The starting design is an antibody Fv modelled against a type II toxin-antitoxin system PemK/MazF family toxin from Pseudonocardiales. Computation supplies every structure here and decides whether a change strengthens, weakens or maintains binding; nothing is measured.

Target: MIRRGEVWAYKPVIPRPGISTLRLIVSADALNAAEHLNHVLAVHILDQDLESELLAPRIGEHGWALVTTVERVVRSRLIEKVGEATSAEIAQVTNGLRVALALDPPPA

Starting design: VH: QVQLQQPGSELVRPGASVKLSCKASGYTFTKKYMHWVKQRPGQGLEWIGNIYPEDGNTNYNEKFKRKATLTVDTSSNTAYMELSSLTSEDSAVYFCTVLNINYWGQGTSVTVSS VL: DVVMTQTPLSLPVSLGDQASISCRSSQSVPEILGLIFFHWYLQKPGQSPKLLIYKASNRASGVPDRFSGSGSGTDFTLKISRVEAEDLGVYFCSQLNKNRATFGGGTKLEIK

Co-folded model of the target and the binder:
């Protein structure tokens, strides 16, 4: 079962040089568990530091999760779980997504 | 204020090792690569390698892979480069630098002499 | 294995001249979200390198507008519209690719 905060190897529909093959799952586990939907939501993990802790926080040894790449990912394209983000890393990605999507600030 | 403090000079004998320090302050040490750069007198800049202090991940220029060892001490915000089996070709100024915030140490001049 | 080739190696000028320095990369320099991971540095005698131009075309803080950078992909240019004495020194290009840095060989800007 796919869970929020997991890092998965991804098979692109059309392979290209430089396309990221790692995805960080950012959808809620309620959505992840709804297997009648053929997809989850994820961001790309890049292999280059973009020098923005807000928009591209580091996810352990896997790389940098660029929050502006949030997209629908078909479940069959997620080949293998390769790791997990820490709770602190997930919180930082969540904050980057909140800012990028202009969501309400968290409660005081 | 960002600071990268390096000792000014080291005099060492051929065949020995030296461990160069770079003490950082004024930024989040664990979240930025520390790079090391060599410059021989009258010559260009050579990238030696880097280290990400949070997890100790290193990248080395192939030329320096058997010469340099990069480490960090996150409790003291200090990066280290150990140079082994020193020869006269290792006589140079060695900079530590955090490239993405454009801070360079003043460099340590290493002289390998009998 | 990126190689950065600077030309010329030495650039003699008179004060007030325009100067142009070229840097060519053996591989395309990474560009992500419009950010080109290519930079220019100036090193004066006895000093550490100092950033002049970051992300190909942006002047660092305190750098006069007579300095300009341009380029993308493999070909990059630094221009100085009117050379002053304080501009003398060695100019280096650099790039970051998968967090690995590469420097050009340098261009010495000097008085004729």
């Amino acid at each position: 079962m796919i869970r929020r905060g997991e890092v998965w190897a991804y098979k692109p529909v059309i392979p290209r040089p430089g396309i990221s093959t790692l995805r960080l799952i950012v959808s809620a586990d309620a959505l992840n568990a709804a297997e009648h939907l053929n997809h989850v939501l994820a961001v790309h993990i890049l292999d280059q530091d973009l020098e923005s802790e807000l928009l591209a926080p580091r996810i352990g040894e896997h790389g940098w999760a660029l929050v502006t790449t949030v997209e629908r990912v078909v479940r069959s394209r997620l080949i293998e779980k390769v790791g997990e983000a820490t709770s602190a890393e997930i919180a930082q990605v969540t904050n980057g997504l909140r800012v990028a999507l202009a969501l309400d600030p968290p409660p005081a | 204020q960002v600071q990268l403090q390096q000792p000014g000079s080291e005099l060492v004998r051929p065949g020995a090792s030296v461990k160069l320090s770079c003490k950082a302050s004024g930024y989040t040490f664990t979240k930025k690569y520390m790079h090391w750069v060599k410059q021989r007198p009258g010559q260009g800049l050579e990238w030696i390698g880097n280290i990400y202090p949070e997890d100790g991940n290193t990248n080395y220029n192939e030329k320096f892979k058997r010469k340099a060892t990069l480490t960090v001490d996150t409790s003291s915000n200090t990066a280290y480069m150990e140079l082994s089996s020193l020869t006269s070709e290792d006589s140079a100024v060695y900079f530590c630098t955090v490239l993405n915030i454009n801070y360079w140490g003043q460099g340590t001049s290493v002289t390998v002499s009998s | 294995d990126v190689v950065m080739t600077q030309t010329p190696l030495s650039l003699p000028v008179s004060l007030g001249d325009q100067a142009s320095i070229s840097c060519r990369s053996s591989q395309s320099v990474p560009e992500i979200l419009g950010l080109i991971f290519f930079h220019w540095y100036l090193q004066k005698p006895g000093q550490s390198p100092k950033l002049l131009i970051y992300k190909a075309s942006n002047r660092a803080s305190g750098v006069p507008d007579r300095f300009s950078g341009s380029g993308s992909g493999t070909d990059f240019t630094l221009k100085i519209s009117r050379v002053e004495a304080e501009d003398l020194g060695v100019y280096f290009c650099s790039q970051l690719n998968k967090n690995r840095a590469t420097f050009g060989g340098g261009t010495k800007l000097e008085i004729k």

Numbering is sequential along each chain. The Fv sits on an acidic target loop and neighbouring strands. In CDR-L3, light-chain L96, K98 and N99 hydrogen-bond to target Q48, and light-chain K98 forms a salt bridge with target D47. In CDR-L1, light-chain I32, L33 and F37 cover target L50 and L66, while light-chain K55 pairs with target E51. Heavy-chain Y33, Y52 and D55 surround target R58.

## Candidate 1

With heavy-chain Y52->A + light-chain N99->R, the binder is predicted to regress sharply from the starting design. No reliable pose emerges. The tyrosine lay against target R58, while the asparagine hydrogen-bonded to target D47, Q48 and D49. Lost packing or crowding by the long arginine could be responsible.

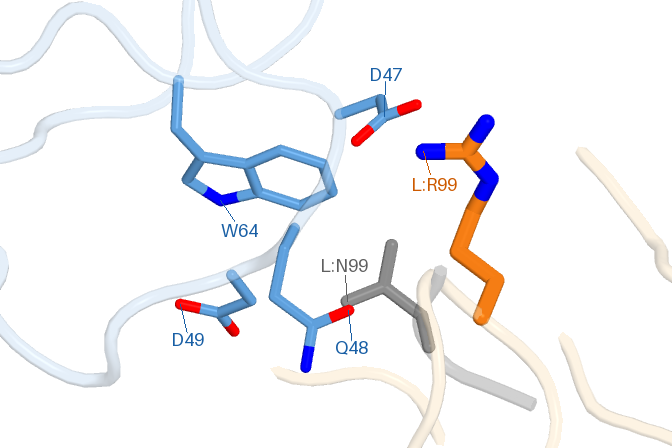
Light-chain N99->R, overlaid on the earlier pose near target D47, Q48, D49 and W64, with the old side chain gray, the new orange and the target blue. The close-ups each come from a single predicted structure, whose polar contacts are dashed; the text goes by what most predictions agree on, which may be fewer bonds.

## Candidate 2

The binder with heavy-chain Y52->F + heavy-chain N57->S + light-chain N99->S is a comparable predicted hit to the starting design, which is kept. In CDR-H2, phenylalanine preserves packing on target R58 and serine adds a hydrogen bond to it. The light-chain serine still touches target W64 but loses the asparagine's hydrogen bonds. Gains and losses may cancel.

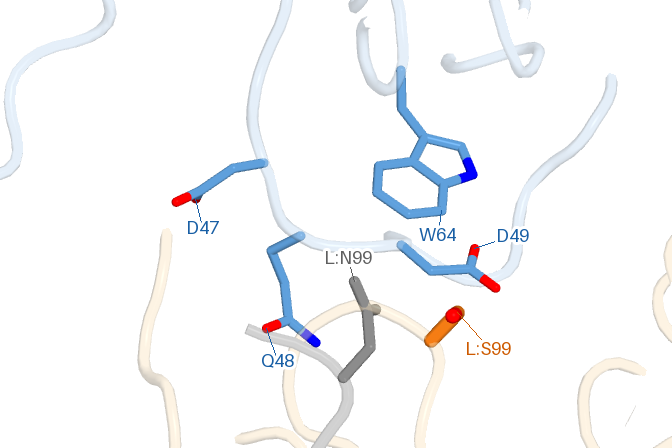
Light-chain N99->S beside target D47, Q48, D49 and W64.

## Candidate 3

The substitution set heavy-chain N100->H + light-chain P30->Y is predicted to outperform the starting design and becomes the best design so far. In CDR-H3, histidine rests against target E51, as asparagine did. The proline only grazed target Q48, whereas tyrosine lies against both it and target L50. The broader ring plausibly helps, though neither substitution is tested alone.

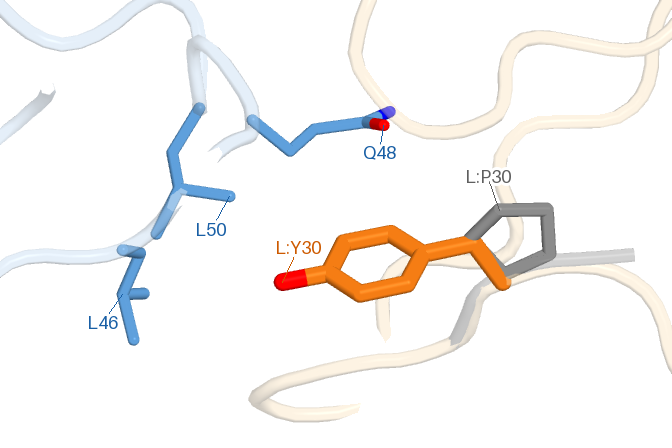
Light-chain P30->Y beside target L46, Q48 and L50.

## Candidate 4

With light-chain N97->K + light-chain K98->R, predicted binding regresses from the best design so far. Light-chain position 97 remains at the fringe of target Q48. Arginine keeps the backbone hydrogen bond to that residue but loses lysine's packing on target D47, suggesting that positive charge alone is insufficient. Both are discarded.

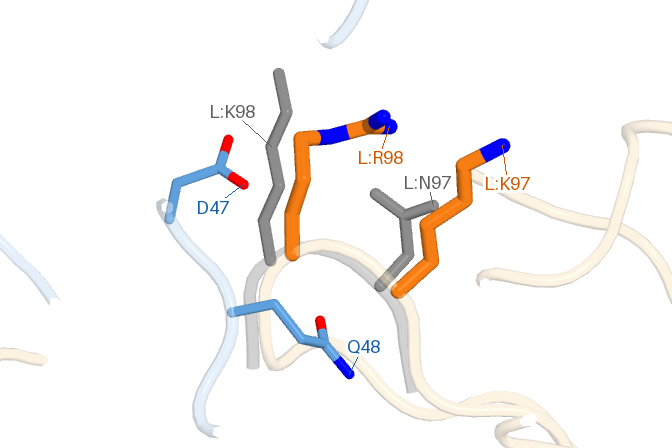
Light-chain N97->K + K98->R beside target D47 and Q48.

## Candidate 5

The binder with heavy-chain Y52->L + light-chain L96->D + light-chain N99->T is a far weaker predicted hit than the best design so far. Its placement is uncertain. Aspartate brings negative charge toward an acidic loop, and threonine lacks the amide that reached the backbone of target D47 and D49. Either could hurt, as could the change beside target R58.

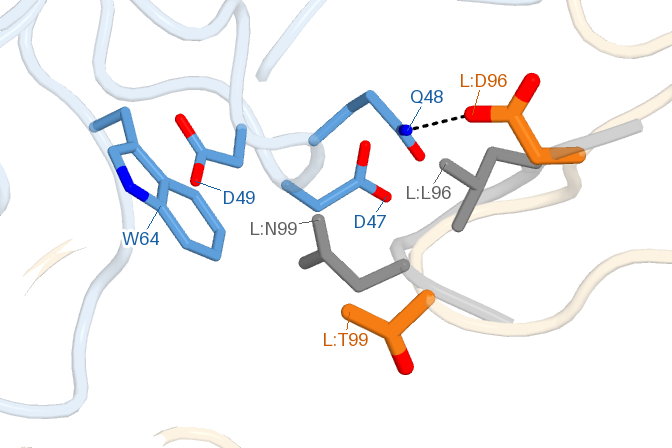
Light-chain L96->D + N99->T beside target D47, Q48, D49 and W64.

## Candidate 6

The set heavy-chain Y52->I + light-chain I32->E is expected to match the best design so far and is not adopted. The new isoleucine still packs against target R58, so a ring is not essential there. Glutamate extends the old contact with target L50 to target L46 and L66, but placing charge among leucines may offset that gain.

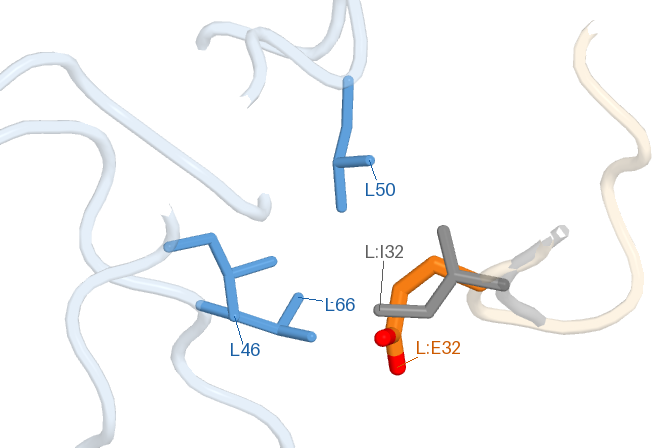
Light-chain I32->E beside target L46, L50 and L66.

## Candidate 7

With heavy-chain L99->Y + heavy-chain N102->Q + light-chain L96->V, predicted binding improves on the best design so far, and all three carry forward. Neither CDR-H3 position had a stable contact; now tyrosine leans on target E51 and glutamine brushes it. Valine retains the hydrogen bond to target Q48, which needs only its backbone. Heavy-chain H100 also bonds to the backbone of target D49. These additions may outweigh the loss of light-chain K55's salt bridge.

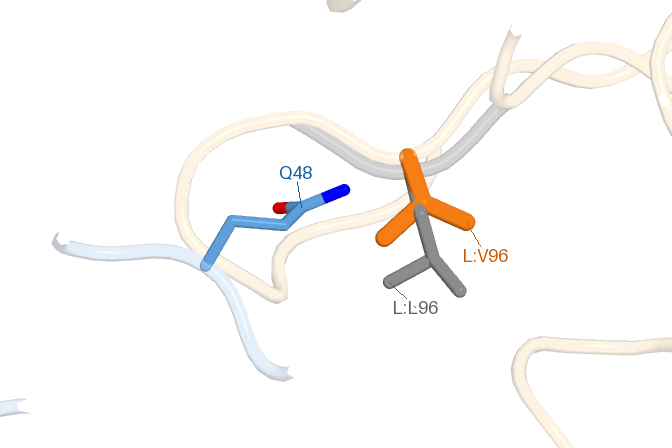
Light-chain L96->V beside target Q48.

## Candidate 8

The binder with heavy-chain D55->E + light-chain I32->W + light-chain K98->H is a much weaker predicted hit than the best design so far. It has no dependable pose. The isoleucine now nestles among target L46, L50 and L66, where tryptophan may be too bulky. The other substitutions alter the partners of target R58 and D47, so the cause is unresolved.

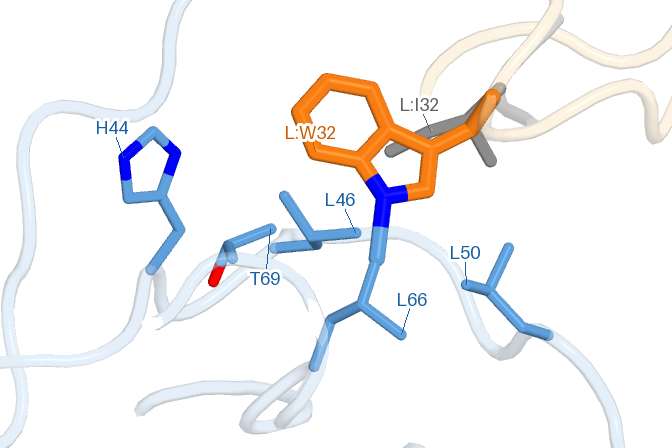
Light-chain I32->W beside target H44, L46, L50, L66 and T69.

## Candidate 9

The set heavy-chain T28->V + heavy-chain Y99->D + light-chain F37->I is predicted to underperform the best design so far by a wide margin. Valine loses a faint contact with target E53. Aspartate hardly reaches target E51 and may repel it. Isoleucine meets target Q48 instead of L50, giving up a hydrophobic pairing.

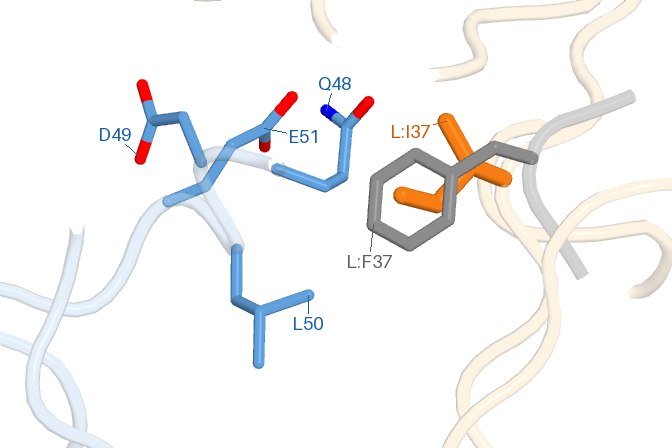
Light-chain F37->I beside target Q48, D49, L50 and E51.

## Candidate 10

With heavy-chain K31->N + heavy-chain Y52->L + heavy-chain Y99->K, predicted binding falls far below the best design so far. Asparagine replaces packing on target E53 with a hydrogen bond, while leucine and lysine maintain contact with target R58 and E51, respectively. Heavy-chain Y33 loses touch with target D49, but the contacts do not explain so large a drop.

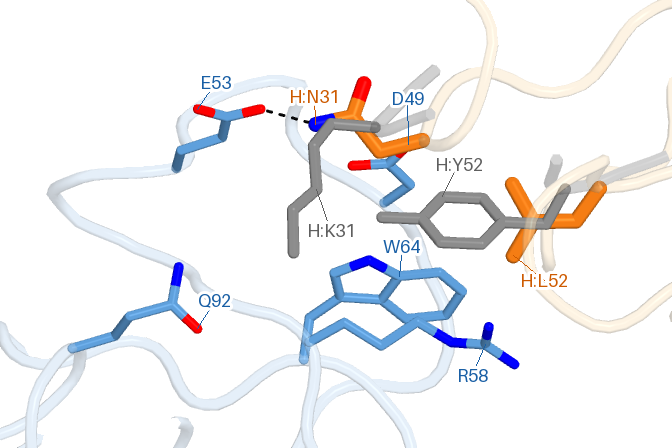
Heavy-chain K31->N + Y52->L with target D49, E53, R58, W64 and Q92.

## Candidate 11

The binder with heavy-chain K31->N + light-chain F37->H is a far weaker predicted hit than the best design so far. The model cannot place it confidently. The pair removes a positive charge beside target E53 and makes the ring that covered target L50 more polar; either may be costly.

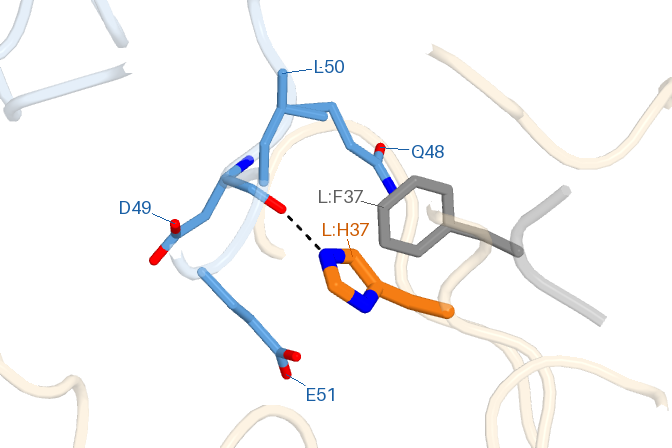
Light-chain F37->H beside target Q48, D49, L50 and E51.

## Candidate 12

The set heavy-chain Y52->M + light-chain Y30->R + light-chain I32->R is expected to underperform the best design so far severely. No trustworthy pose results. The replaced residues packed on target R58, Q48 and the leucine patch, respectively. Two long, charged arginines may fit poorly around that patch, despite the acidic residues nearby.

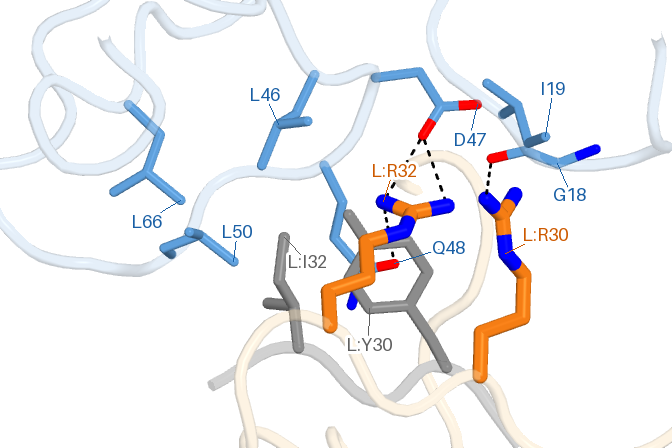
Light-chain Y30->R + I32->R with target G18, I19, L46, D47, Q48, L50 and L66.

## Candidate 13

With heavy-chain Y33->L + heavy-chain Y52->H, predicted binding improves on the best design so far, and both carry forward. Leucine only skims target D49 and W64, where tyrosine packed. Histidine keeps the packing on target R58 and adds a hydrogen bond, as its ring nitrogen allows. Salt bridges form from heavy-chain E54 to target R58 and from light-chain K55 to target E51, although heavy-chain Y99 loses its packing. The richer polar network may explain the gain.

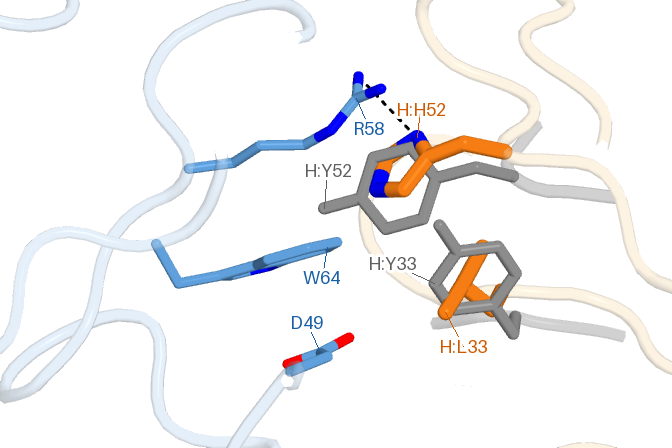
Heavy-chain Y33->L + Y52->H beside target D49, R58 and W64.

## Candidate 14

The binder with heavy-chain K32->E + light-chain K98->L is a much weaker predicted hit than the best design so far. Its pose is unresolved. The lysines sat near target E51 and D47, respectively, so reversing one charge and removing the other probably suits this acidic surface poorly.

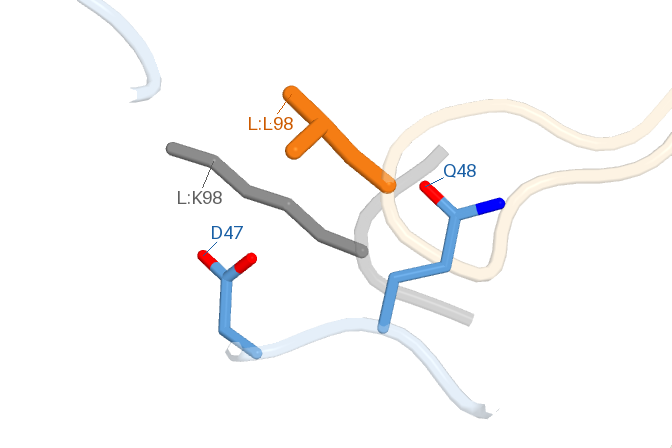
Light-chain K98->L beside target D47 and Q48.

## Candidate 15

The set heavy-chain L33->I + light-chain F37->G is predicted to underperform the best design so far heavily. Isoleucine packs more closely on target W64, but glycine has no side chain to cover target L50. Both salt bridges gained in candidate 13 disappear, and these losses plausibly outweigh the new contacts.

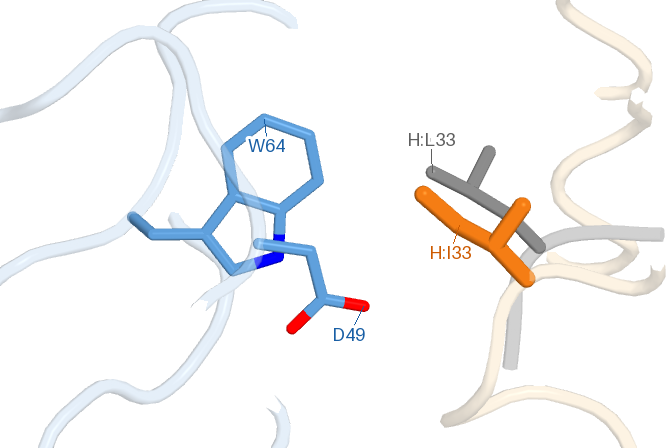
Heavy-chain L33->I beside target D49 and W64.

## What the target wants

The overall best is candidate 13, with a confident modelled interface and far better predicted binding than the start. It carries heavy-chain Y33->L + Y52->H + L99->Y + N100->H + N102->Q and light-chain P30->Y + L96->V.

Final design: VH: QVQLQQPGSELVRPGASVKLSCKASGYTFTKKLMHWVKQRPGQGLEWIGNIHPEDGNTNYNEKFKRKATLTVDTSSNTAYMELSSLTSEDSAVYFCTVYHIQYWGQGTSVTVSS VL: DVVMTQTPLSLPVSLGDQASISCRSSQSVYEILGLIFFHWYLQKPGQSPKLLIYKASNRASGVPDRFSGSGSGTDFTLKISRVEAEDLGVYFCSQVNKNRATFGGGTKLEIK

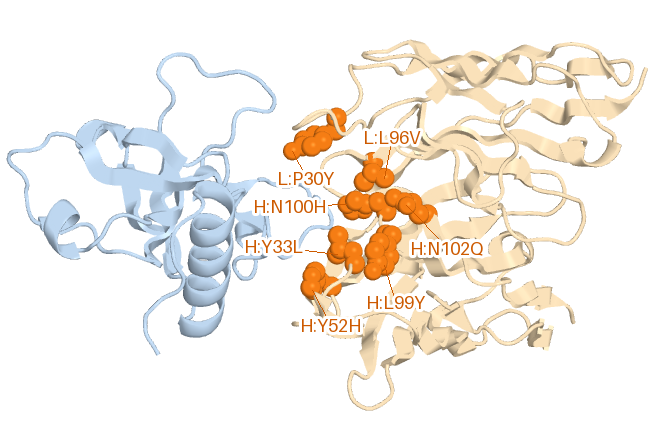
The final complex, with the target pale blue, the binder pale orange and side chains that differ from the start as orange spheres.

The predictions favor hydrophobic cover for target L46, L50 and L66, supplied by light-chain I32, L33 and F37, with light-chain Y30 against target Q48. For target D47 through E51, they favor hydrogen-bonding side chains at light-chain N99 and heavy-chain H100, flanked by lysines at light-chain 55 and 98. Target R58 is best served by a residue that both packs and hydrogen-bonds, heavy-chain H52, supported by acidic heavy-chain E54 and D55.

The predictions argue against replacing light-chain F37 or K98, putting tryptophan or arginine at light-chain 32, and adding negative charge near the target's acidic loop. Because every candidate combines substitutions, these preferences are inferences from groups of changes.